The target is peptide methionine sulfoxide reductase MsrA from Methanogenium, an enzyme that returns oxidized methionine to its reduced form. The chain modelled may be one domain of it.
Target sequence: METNAGTEEMEICQITLAGGCFREIEAGLRKIPGILATVVGYTGGGEENPDYIRVSTGETGHVEAVRIAYDPTVIPLSDILDRFFCLYDPTVKEPETGSEGSQYRSAVFCHTEEDCRTTRAFIHAEEKSGNYCGPIVTEVRTAATFWPAEDCHQQYYEKMANRYRKPLF

The binder is a nanobody, a single antibody domain that reaches its target mainly through three loops, CDR1 to CDR3. Residues are numbered straight along each chain, not by an antibody scheme.
Starting binder sequence: EVQLVESGGGLVQPGGSLRLSCAASGYTVSSYSNGWYRQAPGKGREFVAAIRRSGSTIYADSVKGRFTISRDNSKNTVYLQMNSLRAEDTAVYYCAAFELRGGLTQYWGQGTQVTVSS

Predicted starting complex, target first:
């Protein structure tokens, strides 16, 4: 992380979230105040230079994920997690796909040890809340190599909304 | 080397307007998310506004409807139009740029003073 000499140290943080279709997760988080940038991609598996078709086979070990840059003084990680867990059902185990698992498997990829502690504490509290019909199946993992997805996937719903706002005639 | 240079600050009466500029060099503003932060005396740095690579914008609740972030790619410059200024908008305003695709990278300007006083 590079900062200019004329400012106090500012800690912009990152977290990588997988909860099914990365287009939908990005759309649900991207405009929240404090979230400064998003990129959708593939992570968690061993295959290098994956693309959507390869990941969809279930043979790469990768999941669809959204990497997020955020300002923790505007929105803490726990609030991001609260919003994230509202975007999908975290108690549903994805059906097996291929030898390495579904691209839609859920996980939180921690970039620091504090991310992992916060995430595990959040999940524990959510399971004790009584609001879920079963245990939360979302994995808590250390961040791995992140492979940005093809440009057509980035900000998909924003791009779609802009096209539909124009007159069709 | 990436550099961000703010300008356009000054003294203005309540209800007035200012336009801040952030001239960028060493990168193309359309390739990064860009933002404005402010820091009042004795307070922490506060998010004001951001414009993402896509052009979508985010605003802090305290400035919604009064401030507008924009960019001019031909001048490699990000702007903050501040209207209906209030005493609580008094702060040093910092320009920032964020890139995430190759991992998190951030850059900050030196700041420009905005003072709203009657």
């Amino acid at each position: 992380m590079e900062t200019n000499a004329g400012t106090e140290e500012m800690e912009i943080c990152q977290i990588t979230l997988a909860g099914g279709c990365f287009r939908e997760i990005e759309a649900g988080l991207r405009k929240i105040p404090g979230i400064l940038a998003t990129v959708v991609g593939y992570t968690g598996g061993g295959e290098e230079n994956p693309d959507y078709i390869r990941v969809s086979t279930g043979e790469t070990g990768h999941v669809e994920a959204v990497r997020i840059a955020y300002d923790p003084t505007v929105i803490p990680l726990s609030d991001i997690l609260d919003r994230f867990f509202c975007l999908y059902d975290p108690t549903v185990k994805e059906p097996e796909t291929g030898s390495e698992g579904s691209q839609y498997r859920s996980a939180v990829f921690c970039h620091t040890e504090e991310d992992c502690r916060t995430t595990r504490a959040f999940i524990h509290a959510e399971e004790k809340s009584g609001n879920y019909c079963g245990p939360i199946v979302t994995e808590v993992r250390t961040a791995a190599t992140f492979w940005p997805a093809e440009d057509c996937h980035q900000q998909y719903y924003e791009k779609m909304a802009n096209r539909y706002r124009k007159p069709l005639f | 080397e990436v550099q961000l240079v703010e300008s356009g600050g000054g003294l203005v009466q309540p209800g007035g307007s200012l336009r801040l500029s952030c001239a960028a060099s060493g990168y193309t503003v359309s390739s990064y998310s860009n933002g404005w932060y402010r820091q009042a005396p004795g307070k922490g740095r506060e998010f004001v506004a951001a414009i993402r690579r896509s052009g979508s914008t985010i605003y802090a609740d305290s400035v919604k409807g009064r401030f507008t972030i924009s960019r001019d790619n031909s001048k490699n410059t990000v702007y903050l139009q501040m209207n209906s200024l209030r005493a609580e908008d008094t702060a040093v305003y910092y320009c920032a740029a964020f890139e995430l695709r190759g991992g998190l990278t951030q850059y900050w300007g030196q700041g420009t003073q905005v003072t709203v006083s009657s």

Structures and outcomes alike are computed: each effect is a structure prediction model's own estimate for the interface, and no experiment stands behind it.

In the starting model, the binder covers a largely nonpolar strand region of the target, Leu36 to Val39 and Arg67 to Ala69. Binder Leu100, in CDR3, sits in the middle of it. Nearby, CDR3 residues Phe98 and Leu104 lie against target Ile12. At the edge the surface turns polar: CDR2 meets target Arg30 and Glu158, and Arg101 in CDR3 forms a salt bridge with target Asp151. Each trial below starts from the best design so far, and a swap is carried forward only if the prediction improves.

## Trial 1: Y59L and F98E

Status of Y59L with F98E: predicted affinity is diminished versus the best design so far, which stays in place. Tyr59, in CDR2, has no steady contact to lose. Phe98 rests on target Ile12 and Leu36. The model cannot place this variant reliably, so its new contacts are unreadable. A likely reason is that Glu98 brings a negative charge to a nonpolar spot, though the pair is not separated here.

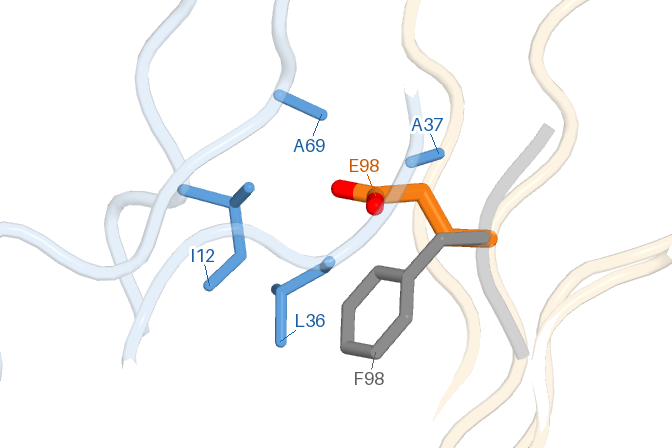
F98E laid onto the earlier design's pose, with the old side chain gray, the new one orange and target residues, including Ile12 and Leu36, blue. In every panel, a dashed line is a polar contact in that particular model; the text follows the consensus of the predictions, so the two can differ.

## Trial 2: R52W and L104S

R52W with L104S may render the binder much less potent at binding the target than the best design so far, by prediction, and is dropped. Arg52, in CDR2, hydrogen-bonds to the backbone of target Arg30 and Ile35, but its positive charge also sits near that of Arg30. Leu104 packs against target Ile12, Cys13 and Gln14. Serine is smaller and more polar, which probably suits that contact poorly. With no dependable pose, the share owed to Trp52 stays open.

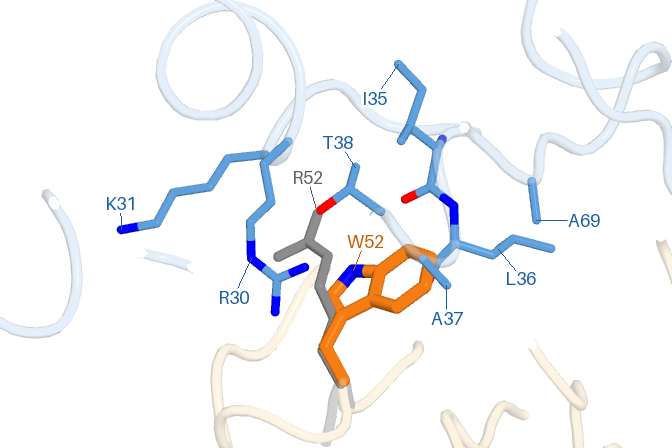
R52W laid onto the earlier design's pose, near target Arg30, Lys31, Ile35 and Leu36.

## Trial 3: L100E and Y107N

The variant with L100E and Y107N has a much lower predicted affinity than the best design so far, so it goes no further. Leu100 touches target Ala37, Thr38, Val39, Arg67, Ile68 and Ala69, while Tyr107, also in CDR3, touches only target Glu2. Glu100 might have been drawn to the positive Arg67. More probably, its charge is a poor match for the nonpolar residues around it. Again the model offers no trustworthy placement, and the two swaps cannot be told apart.

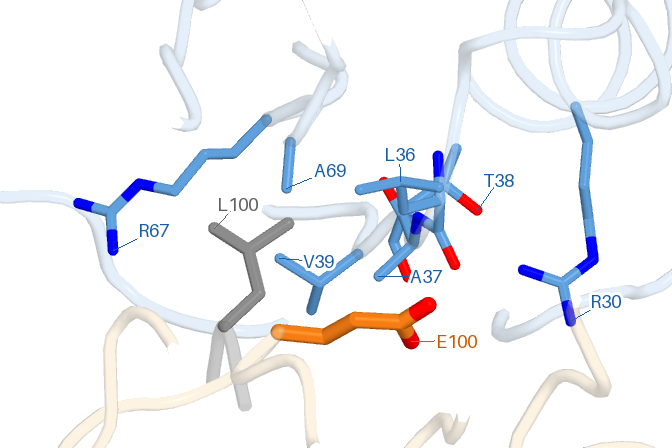
L100E laid onto the earlier design's pose, near target Ala37, Val39, Arg67 and Ala69.

## Trial 4: R52F

In our computational screen, R52F is predicted to strengthen binding, and it becomes the best design so far. Phe52 gives up Arg52's hydrogen bonds to the backbone of target Arg30 and Ile35, yet still packs on Arg30. The gain plausibly comes from removing one of two neighbouring positive charges. Contacts shift elsewhere too: Arg45, in the framework, picks up a hydrogen bond to the backbone of target Glu8, while Ser54 loses one to Arg30.

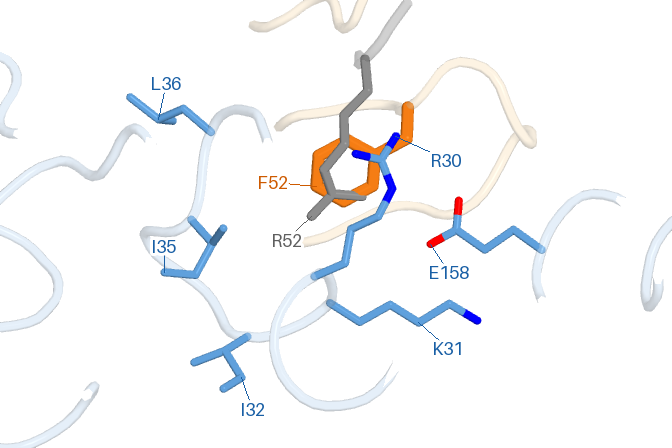
R52F near target Arg30, Ile35, Leu36 and Glu158.

## Trial 5: Y32I and S54A

The variant of the binder with Y32I and S54A gains affinity in the prediction and is carried forward. Residue 32, in CDR1, has no steady target contact before or after. In CDR2, Ser54 hydrogen-bonds to target Glu158. Ala54 cannot do that with its side chain, but it packs on Gln155 and Glu158, and its backbone now hydrogen-bonds to Asn162. Phe52 and Ser33 also reach target Ala37. These contacts may help, but the trial does not show which swap matters.

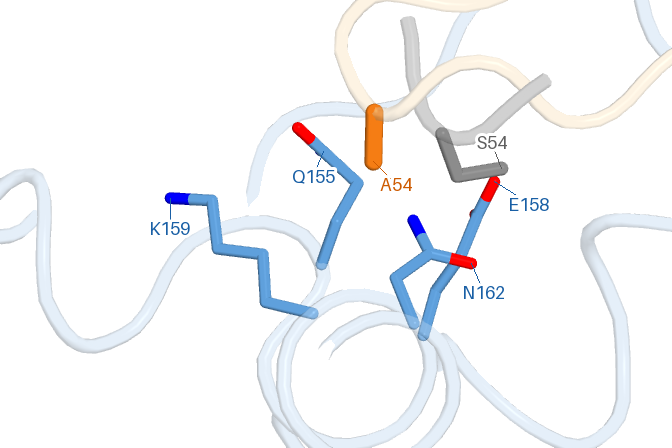
S54A near target Gln155, Glu158, Lys159 and Asn162.

## Trial 6: S56I and L100P

Status of S56I with L100P: predicted affinity is greatly diminished versus the best design so far, which remains the reference. Ser56, in CDR2, hydrogen-bonds to target Arg30 and Glu158, and isoleucine has no polar side-chain group to replace that. Leu100 now also touches target Gln14, and proline is a smaller, differently shaped filler for its place. Either loss could contribute. The model settles on no reliable pose, so the swaps stay entangled.

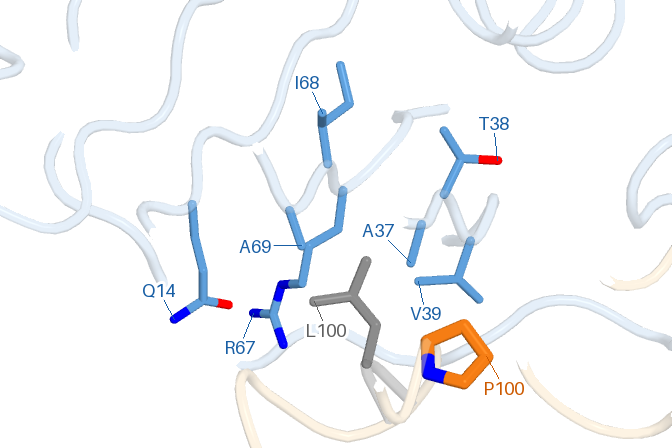
L100P laid onto the earlier design's pose, near target Gln14, Ala37, Val39, Arg67 and Ile68.

## Trial 7: R53K

R53K may render the binder, relative to the best design so far, about equally potent at binding the target, according to the model. The swap is not kept. Arg53, in CDR2, forms a salt bridge with target Asp151 and lies near the like charge of Lys159. Lys53 does both as well, and adds packing on Gln155. Keeping the positive charge probably explains why so little changes.

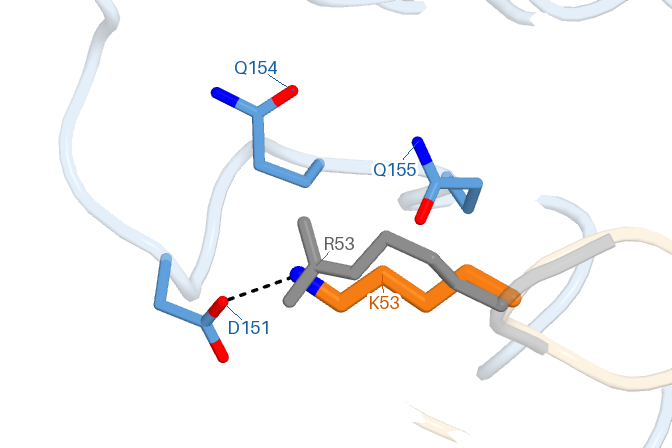
R53K near target Asp151, Gln154 and Gln155.

## Trial 8: L100V

The L100V variant has a much lower predicted affinity than the best design so far, and Leu100 stays. This swap is alone, so the effect belongs to position 100. Val100 is still nonpolar and still meets target Ala37, Thr38, Val39, Arg67 and Ala69, but it loses Gln14 and Ile68. Leu104 also lets go of Gln14. The shorter side chain probably fills the site less well.

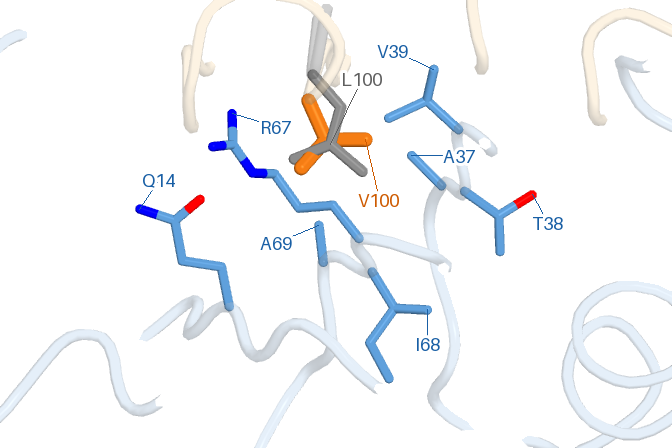
L100V near target Gln14, Ala37, Val39, Arg67 and Ile68.

## Trial 9: A54L

In our computational screen, A54L is predicted to strengthen binding, and it becomes the best design so far. Leu54 keeps Ala54's packing on target Gln155 and Glu158 and extends it to Lys159. The price is the backbone hydrogen bond to Asn162, along with the contacts of Ser33 and Phe52 on Ala37. The larger nonpolar surface may outweigh those losses in this setting, where Arg53 is its neighbour.

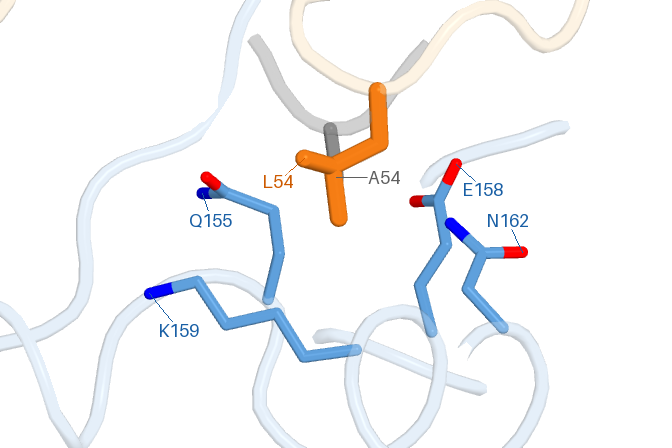
A54L near target Gln155, Glu158, Lys159 and Asn162.

## Trial 10: F98D, L100D and Q106P

The binder with F98D, L100D and Q106P binds much more weakly than the best design so far in the model, and is set aside. Phe98 and Leu100 both face nonpolar target residues, among them Leu36 and Ala37. Gln106, in CDR3, packs on Ile12 and hydrogen-bonds to the backbone of Met10. Two new negative charges among nonpolar neighbours are a likely problem, but no single swap is isolated, and the pose is unreliable.

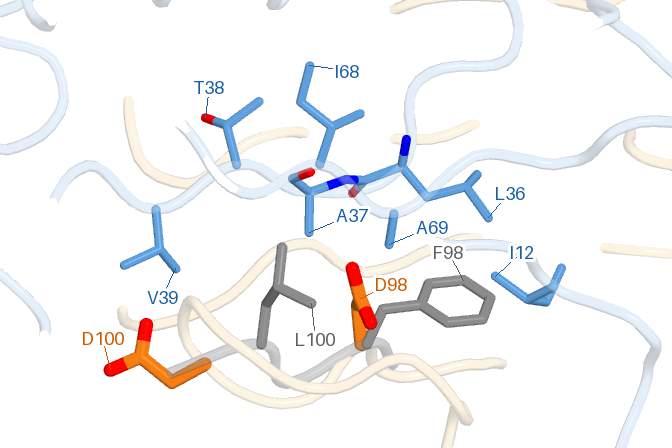
L100D and F98D laid onto the earlier design's pose, near target Ile12, Leu36, Ala37 and Ile68.

## Trial 11: R53P and L54A

Status of R53P with L54A: predicted affinity is improved over the best design so far, and both swaps are carried forward. Pro53 gives up Arg53's salt bridge with target Asp151 and makes only light contact with Arg30 and Gln155. It also removes a positive charge from beside Lys159, which may help. Ala54 restores the backbone hydrogen bond to Asn162. Since leucine was favored at 54 beside Arg53, the better residue there may depend on its neighbour; the pair leaves this unsettled.

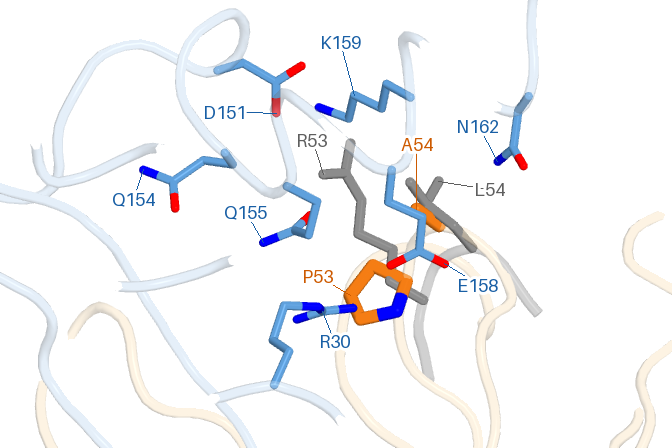
L54A and R53P near target Asp151, Gln155, Glu158, Lys159 and Asn162.

## Trial 12: F98Y

F98Y may render the binder less potent at binding the target than the best design so far, by prediction, so Phe98 stays. Both rings pack on target Leu36. Tyrosine adds a polar hydroxyl, which possibly sits less comfortably against this nonpolar patch. Elsewhere, Leu100 loses Gln14 and Gln106 loses its hydrogen bond to the backbone of Met10.

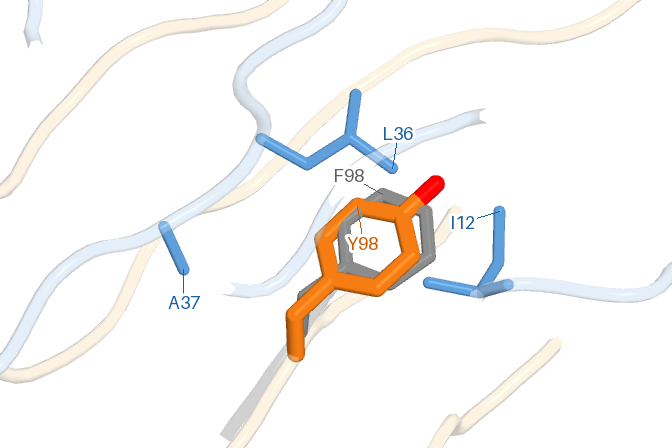
F98Y near target Ile12, Leu36 and Ala37.

## Trial 13: S33V and I58W

The variant with S33V and I58W has a much lower predicted affinity than the best design so far, and neither swap is kept. Ser33, in CDR1, hydrogen-bonds to the backbone of target Leu36; Val33 can only pack there, having no polar side-chain group. In CDR2, Ile58 touches Lys31, whereas the bulkier Trp58 spreads over Pro33, Gly34 and Val74. The lost hydrogen bond may matter, but the two swaps are not separated. More contact at 58 does not rescue the design.

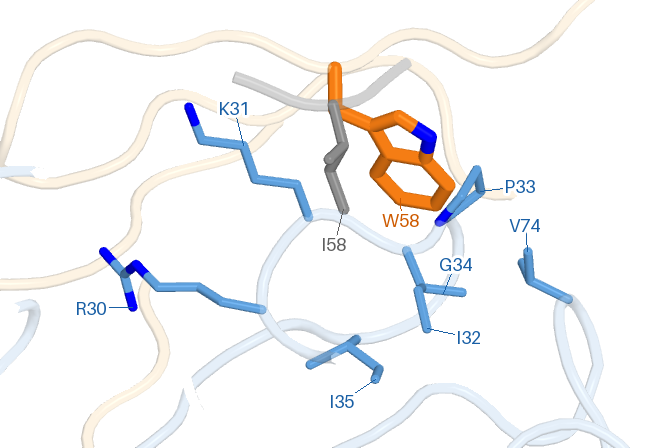
I58W near target Lys31, Pro33, Gly34 and Val74.

## Trial 14: S56W

In our computational screen, S56W is predicted to weaken binding greatly, so Ser56 stays. Ser56 hydrogen-bonds to target Glu158 through both side chain and backbone. Trp56 packs on Lys31 and Glu158 instead, and both hydrogen bonds go. Arg101 also loses its salt bridge with Asp151. Tryptophan is probably too large for a spot that serves a small polar residue well.

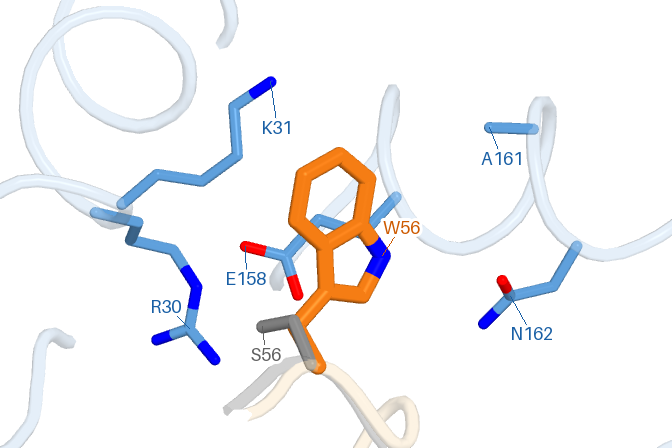
S56W near target Arg30, Lys31, Glu158 and Asn162.

## Trial 15: P53A

The binder with P53A binds more weakly than the best design so far in the prediction, and Pro53 is retained. Pro53 only grazes target Arg30 and Gln155, and Ala53 grazes Gln155 alone. Alanine's smaller size may account for the lost touch, but contacts this light do not fully explain the result.

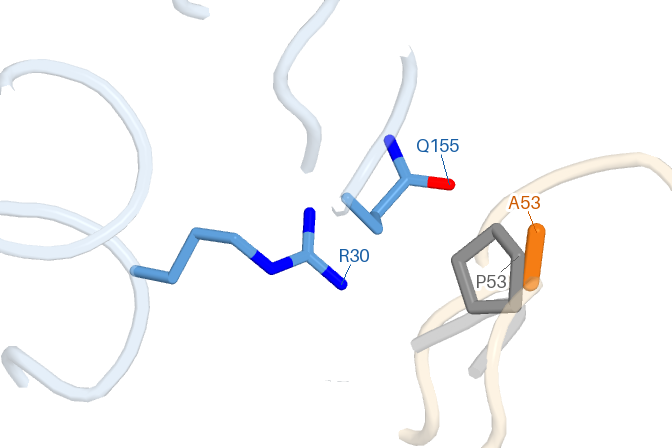
P53A near target Arg30 and Gln155.

## Trial 16: T57A, I58N and Q106V

Status of T57A with I58N and Q106V: predicted affinity is improved over the best design so far, and all three are carried forward. Residue 57, in CDR2, has no steady contact either way. Asn58 trades Ile58's packing on Lys31 for side-chain hydrogen bonds to the backbone of target Arg30 and Ile35. Val106 keeps Gln106's packing on Ile12 but loses Glu9, Met10 and a hydrogen bond to the Met10 backbone. The polar Asn58 is a plausible contributor, though nothing here isolates it.

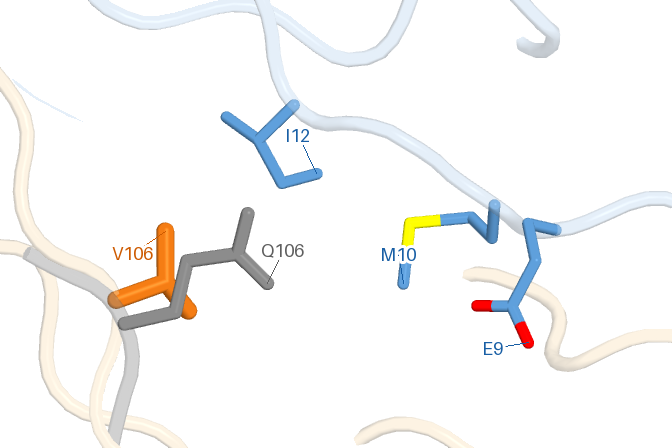
Q106V near target Glu9, Met10 and Ile12.

## The final design

The best design overall is the one from Trial 16, with a predicted affinity far above the start. It carries Y32I, R52F, R53P, S54A, T57A, I58N and Q106V.
Final binder sequence: EVQLVESGGGLVQPGGSLRLSCAASGYTVSSISNGWYRQAPGKGREFVAAIFPAGSANYADSVKGRFTISRDNSKNTVYLQMNSLRAEDTAVYYCAAFELRGGLTVYWGQGTQVTVSS

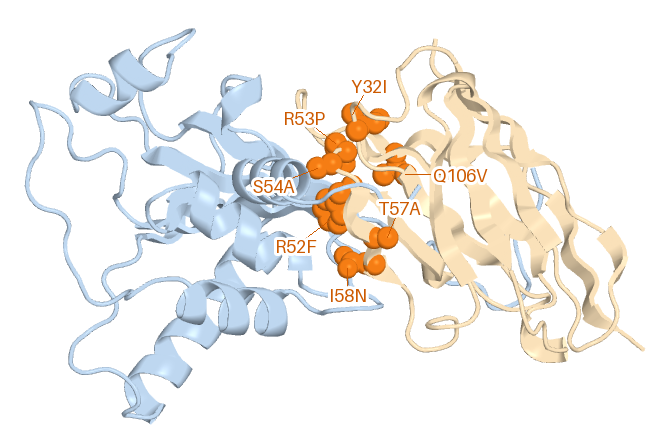
The whole final complex, with the target pale blue, the binder pale orange and the side chains that differ from the start shown as orange spheres.

## What this target wants from a binder

The predictions favor a nonpolar core with a polar rim. Position 100 is the clearest case: leucine suits target Ala37 to Val39 and Arg67 to Ala69, and even valine alone costs a great deal. Position 98 favors phenylalanine against Leu36; tyrosine alone is worse, and acidic residues appear only in losing combinations. Leucine at 104 looks useful beside Ile12, on weaker evidence.

In CDR2, phenylalanine is favored over arginine at 52, near the positive Arg30; tryptophan was tried only alongside L104S. Position 56 favors a small, polar serine beside Glu158, and tryptophan there is strongly disfavored. Position 54 accepts alanine or leucine, perhaps depending on residue 53, where proline is favored over alanine. Asparagine at 58 and serine at 33 offer hydrogen bonds to the target's backbone, but both were tested only in company. Arg101 pairs with Asp151 and was never swapped, so keeping it is a sensible default.

What to avoid, then, is charge in the nonpolar core, a shortened side chain at 100 and bulk at 56.